Biochemist: The target is a contact-dependent growth inhibition system immunity protein from Curtobacterium.

Target sequence: MESSPPYPAFDSLMGGAFNQDWRDEWTSVDEVLSEAPADHPATRSALLSELLRIRETCSEADVVDLLESMGSGFRPEIDAHLNALGWVDRLVDRINALDATHE

Starting nanobody, numbered sequentially along the chain: EVQLLESGGGLVQPGGSLRLSCAASGFWLLFYRMSWVRQAPGKGPEWVSGINRRKGITYYADSVKGRFTISRDNSKNTLYLQMNSLRAEDTAVYYCAKSKYNGPGGPIDYRGQGTLVTVSS

This is the structural model for those sequences.
């Protein structure tokens, strides 16, 4: 069963942008985040839906396992000073802030 | 759902031009190395062109260098291949492919269904 991963937008951020080599291309977490969500609203909306589902259904250990399965080079405690669920919450907050200009 | 959907193929005379598009869904195209690969009838796949993630450094096979231009539009999440001065040997199904890491010739994680280009009088 080799279809889409369960969280493809999250995978593209965490396994794509934040892959094992991400520090060769970006200087900070904030630099990565400034490039991803702003340019393509449909993928940003998909990411929000995925993050909310992760927050509702995954334990801390489940999110750590997801990041490992995605081949992520991002470590929430080291790179963002948050546990993995805290990182999920920060991403939700960032997307909501990008969308809040019309509220 | 991850998708790569190629379009823009067709029948064109030698010396003509076509622009192929590859619309990406379910992920940000910016975060991957993107490539065009082609497969002529009865032949194996041939890498044509690539563009590195983020900074967009471009690479071309010698057979297309100077005639083809790869580009992307991050706001439309779409990859393009501008093909000029087309020749009969360019006849193939053209596939869009994504790879996690930069550099020429890396492994392909996923490819689309392809779009047929026929260069004929």

Structural biologist: Every structure and binding outcome here is predicted from modeled complexes, not measured.

Biochemist: Is the binder variant F27N+N102A predicted to weaken or strengthen association with the target?

Structural biologist: Weaken it, greatly. Binder F27 originally grazes target P8, S12 and T43, and N102 hydrogen-bonds to target E25. The variant has no reliable placement, so neither swap can be singled out.

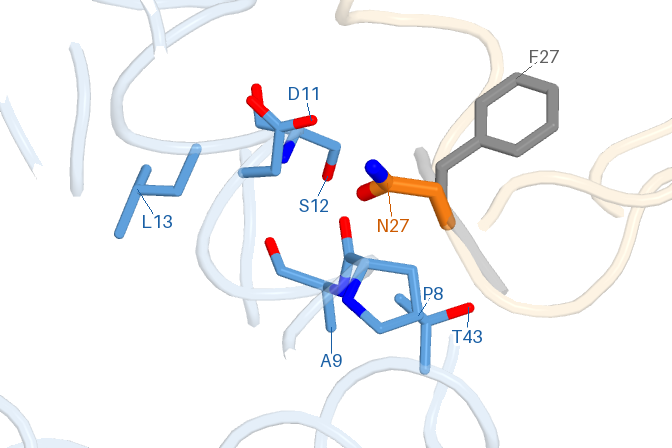
F27N overlaid on the earlier pose near target P8, S12 and T43, with the old side chain gray, the new one orange and target residues blue. Throughout, dashed lines are the polar contacts of just the one model drawn; the text goes by what most predictions agree on, which may be fewer bonds.

Biochemist: True or false: Y32H would favor predicted binding.

Structural biologist: True. The tyrosine rests against target S12 and G16. The smaller histidine gives up G16 but adds a hydrogen bond to S12, plausibly a better polar match, though contacts also shift elsewhere. This becomes the parent sequence.

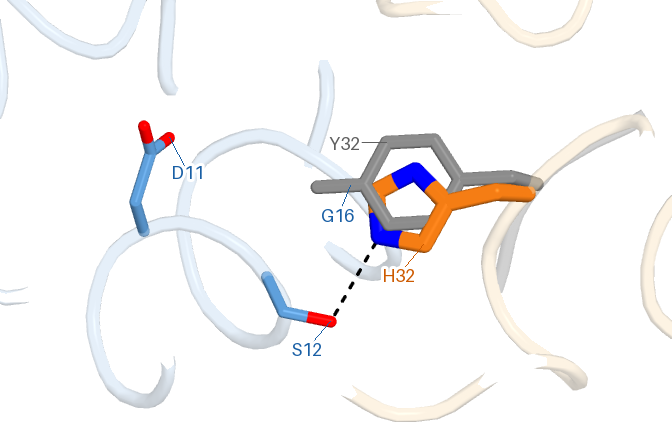
Y32H beside target D11, S12 and G16.

Biochemist: Does F31M+N102D improve modeled recognition?

Structural biologist: No, it worsens. Methionine keeps the phenylalanine's contacts with target A17, W26 and A36 but loses L13 and G16, while binder D102 finds no stable partner. Reduced packing may contribute, but the swaps aren't separated.

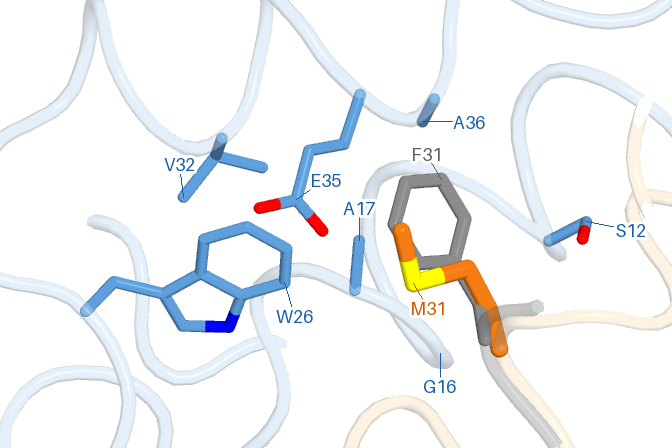
F31M near target G16, A17, W26 and A36.

Biochemist: Does I57T+Y101Q+N102D show enhanced predicted affinity over the parent sequence?

Structural biologist: No, comparable. Binder positions 57 and 101 make no lasting contact before or after. D102 puts negative charge near target E25, which loses its salt bridge to binder R53, yet no net cost appears. The parent sequence stays.

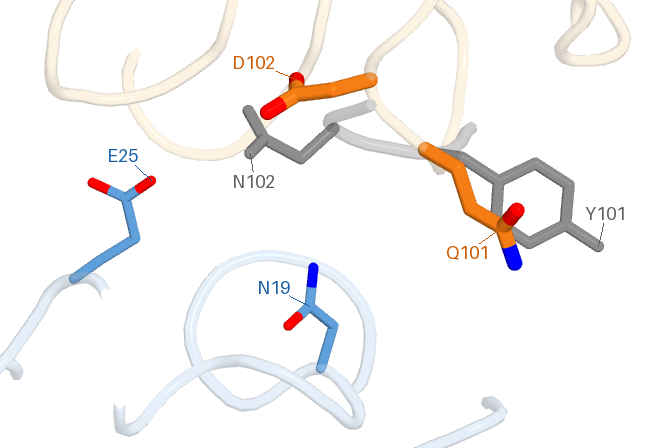
N102D and Y101Q near target N19 and E25.

Biochemist: Quick question: is F31L expected to bind better?

Structural biologist: No, much worse. Leucine retains target A17 and A36 but loses L13, G16 and W26, and binder R53 loses contacts with target A17 and W26. In this background, the larger ring seems to fill the surface better.

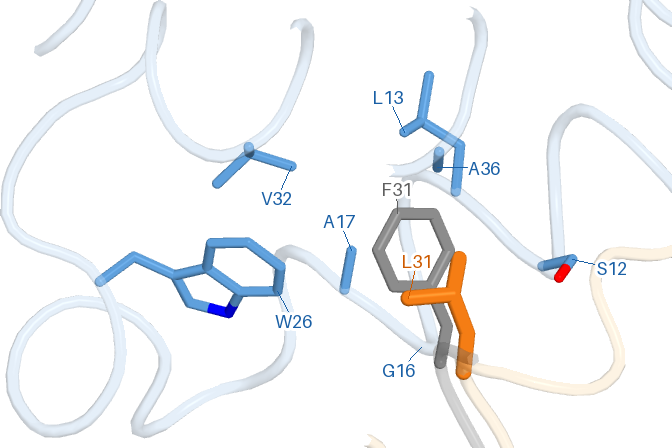
F31L among target L13, G16, A17, W26 and A36.

Biochemist: Does F27S+R53L+N102T weaken or strengthen the modeled association?

Structural biologist: Weakens it sharply, leaving no dependable pose. Leucine cannot reproduce binder R53's salt bridge to target E25 or its hydrogen bonds to the target's G16 and A17 backbone. Losing the light contacts of binder F27 and N102 could also matter.

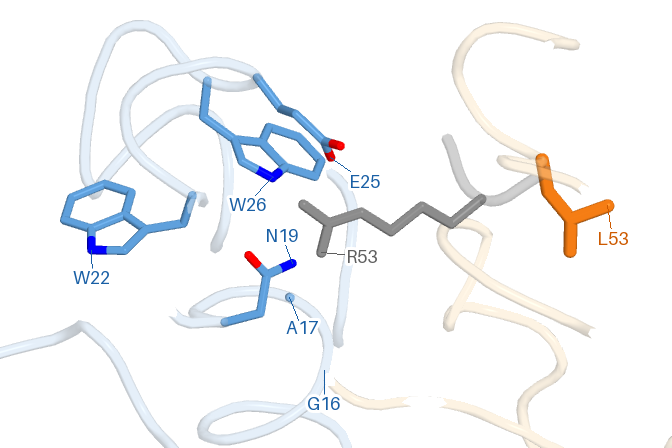
R53L near target G16, A17, E25 and W26.

Biochemist: True or false: relative to the parent sequence, L30K+F31L+I57T would favor predicted binding.

Structural biologist: True. Binder L30 simply lies against target E35, whereas lysine hydrogen-bonds to the target backbone at E35 and A36 and forms a salt bridge with D39. Binder T57 has no steady contact. Since F31L alone is harmful, I infer that the lysine more than compensates. All three swaps carry forward.

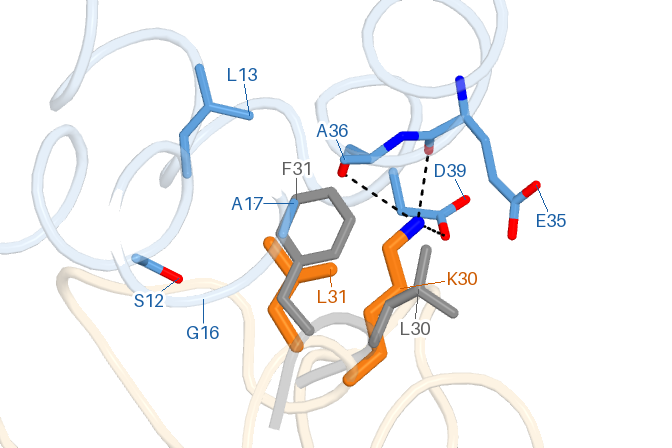
F31L and L30K near target A17, E35, A36 and D39.

Biochemist: Does W28L+L31G confer improved recognition in the predictions?

Structural biologist: No, recognition falls steeply. Binder W28 spreads across target A9, P37, T43, R44 and L47, and L31 covers target A17 and A36. Shrinking both probably removes too much packing, though the variant cannot be placed with confidence.

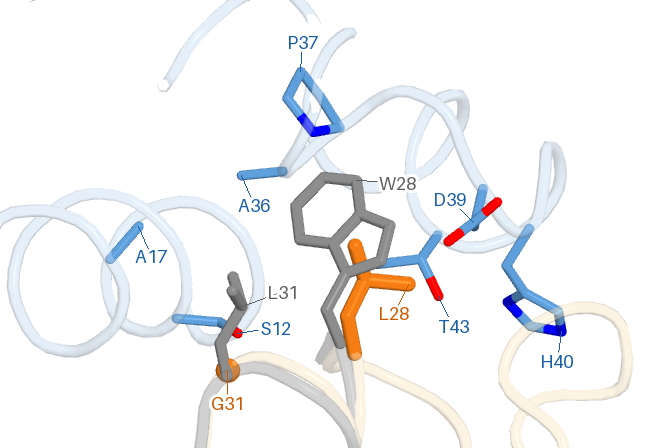
W28L and L31G overlaid on the earlier pose near target A17, A36, P37 and T43.

Biochemist: Does R33F+Y101Q show enhanced computed affinity?

Structural biologist: Yes, enhanced, and it becomes the parent sequence. Binder Y101 only brushes target M70, and R33, F33 and Q101 have no steady target partner. The contacts don't explain this gain.

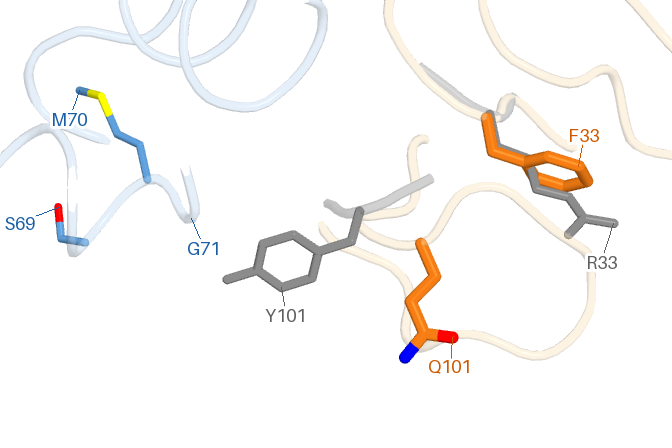
Y101Q and R33F with target S69, M70 and G71.

Biochemist: Is G26E+W28N+R53T expected to make the nanobody bind better?

Structural biologist: No, far worse. Binder position 26 loses its backbone hydrogen bond with target A9, N28 only skims the tryptophan's patch, and T53 lets go of target N19 and E25. Binder V2 also detaches. Any of these losses could contribute.

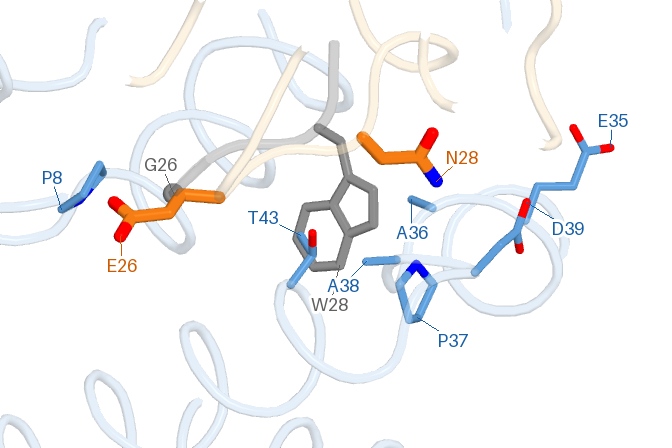
W28N and G26E near target P8, P37, D39 and T43.

Biochemist: Does F27L+R54G+Y110Q weaken or strengthen the predicted association?

Structural biologist: Weakens it considerably. Glycine forfeits binder R54's salt bridges with target E31 and E35 and its hydrogen bond to the E25 backbone. The other swaps trim only faint contacts, but may share responsibility.

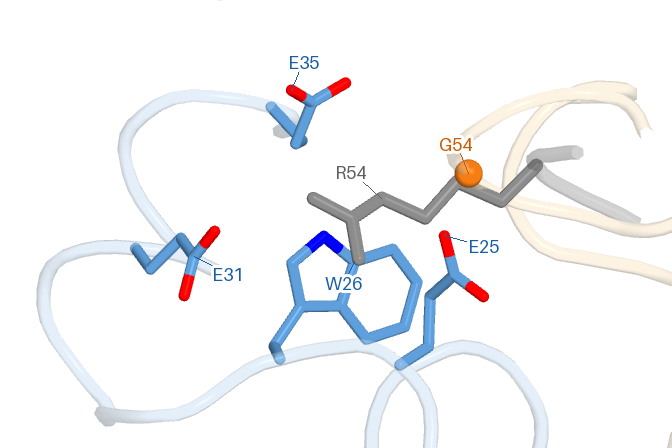
R54G near target E25, W26, E31 and E35.

Biochemist: True or false: F27S+K30S+R53L would favor modeled binding.

Structural biologist: False; it would strongly disfavor it, and no trustworthy pose emerges. The binder loses the F27 ring and the positive charges that pair with target D39 and E25, probably a poor match for this acidic surface.

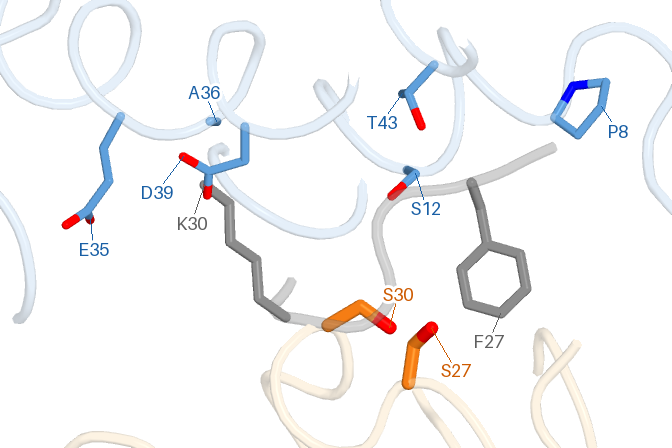
K30S and F27S near target P8, S12, E35, A36 and D39.

Biochemist: Does K30R+L31R+R53N improve predicted recognition?

Structural biologist: No, it worsens greatly. Binder R31 adds packing against target S12 and W26, but positions 30 and 53 lose their steady contacts, and R54 loses its bridge to target E31. Keeping a positive charge at 30 doesn't preserve the lysine's bonds here.

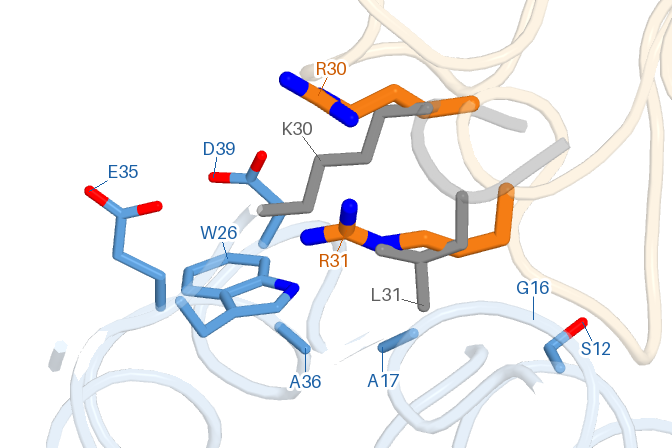
L31R and K30R near target S12, W26, A36 and D39.

Biochemist: Does R54K show enhanced predicted affinity over the parent sequence?

Structural biologist: No, greatly diminished. Lysine keeps the hydrogen bond to target E25's backbone and the contact with W26, but bridges neither E31 nor E35. Arginine's broad guanidinium group can probably span those carboxylates where a single amine cannot.

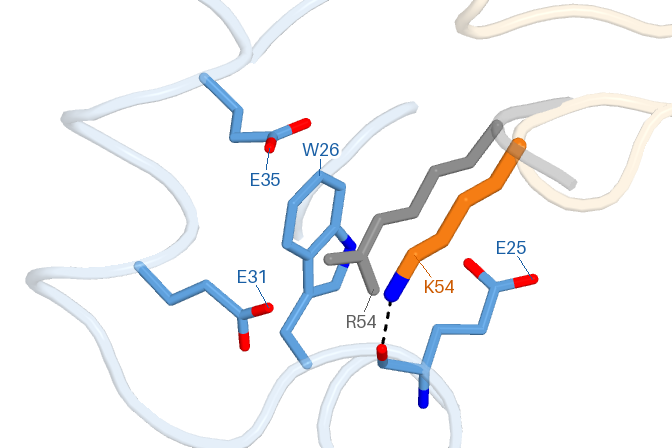
R54K beside target E25, W26, E31 and E35.

Biochemist: Quick question: does R54Y raise computed binding?

Structural biologist: No, it lowers it, though less severely than lysine. The same salt bridges vanish. Tyrosine lies against target E25 and W26 and hydrogen-bonds to the G16 backbone, which may partly compensate.

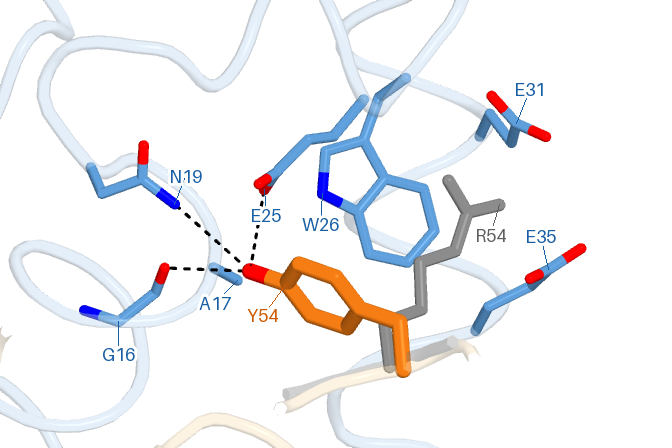
R54Y near target G16, E25, W26, E31 and E35.

Biochemist: Is W28V+L31I+Y110L predicted to weaken or strengthen association?

Structural biologist: Weaken it drastically, with no convincing placement. Valine is probably too small for binder W28's patch around target P37, T43 and L47. The swaps at binder L31 and the lightly touching Y110 can't be judged separately.

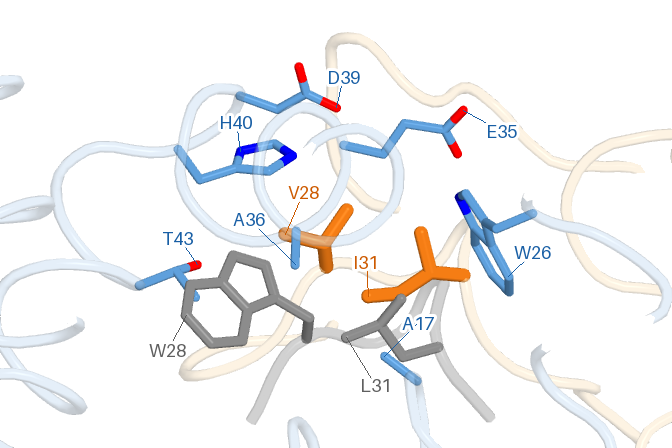
W28V and L31I near target A17, A36, D39 and T43.

Biochemist: True or false: F27E would favor predicted binding.

Structural biologist: False; it would heavily disfavor it. Both side chains merely graze target P8, S12 and T43, but binder V2 loses its hold on target S4, and K30 its hydrogen bond to target A36. The phenylalanine may support the binder loop's shape, positioning its neighbors.

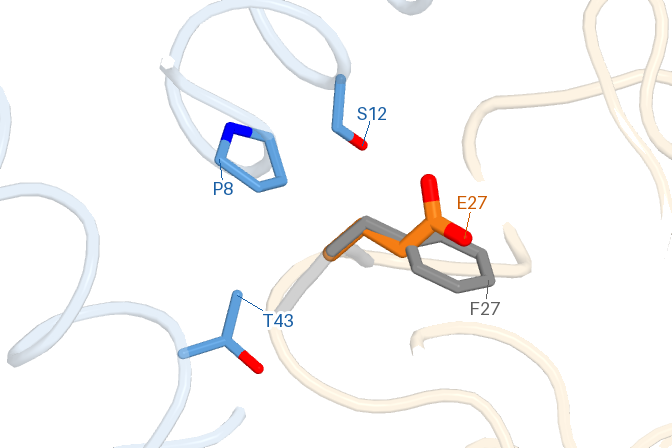
F27E beside target P8, S12 and T43.

Biochemist: Does Y110D confer improved modeled recognition?

Structural biologist: No, it is essentially unaffected, so the parent sequence stays. The tyrosine only brushes target M1, E2 and S3, and aspartate makes no lasting contact, suggesting that this touch adds little.

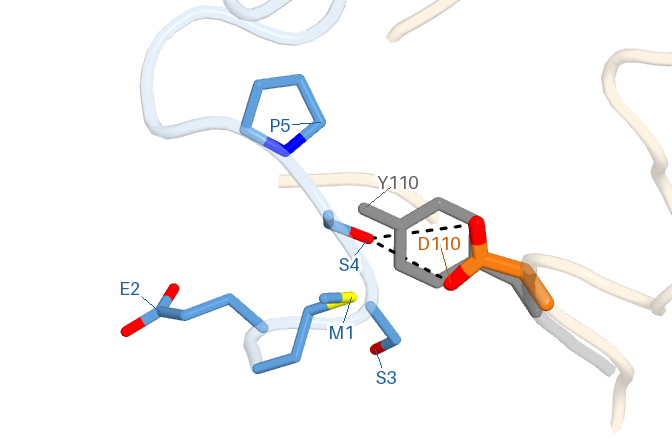
Y110D near target M1, E2, S3 and S4.

Biochemist: Which design comes out best overall?

Structural biologist: The one carrying L30K+F31L+Y32H+R33F+I57T+Y101Q. It is predicted to bind far better than the start, with a confidently modeled interface.

Its sequence: EVQLLESGGGLVQPGGSLRLSCAASGFWLKLHFMSWVRQAPGKGPEWVSGINRRKGTTYYADSVKGRFTISRDNSKNTLYLQMNSLRAEDTAVYYCAKSKQNGPGGPIDYRGQGTLVTVSS

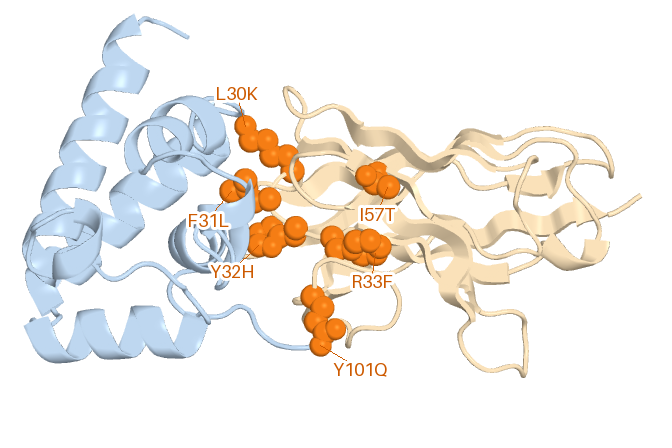
The final complex, with the target pale blue, the binder pale orange and side chains that differ from the start as orange spheres.

Biochemist: What does this target want from a binder?

Structural biologist: The predictions favor broad packing flanked by well-placed positive charges. In CDR1, that means a large aromatic at 28 against target P37, T43, R44 and L47, lysine at 30 reaching target D39, and histidine at 32 bonding to target S12. Position 31 suits a hydrophobic side chain, with leucine succeeding only alongside L30K+I57T. In CDR2, arginines at 53 and 54 engage target E25, E31 and E35. Binder V2 and G26 add backbone hydrogen bonds.

The predictions argue against replacing binder R54, even with lysine, or making F27 acidic despite its slight contact. Variants that shrink W28 or replace R53 also fare badly, though always with other swaps present. Binder positions 57, 101 and 110 appear more tolerant.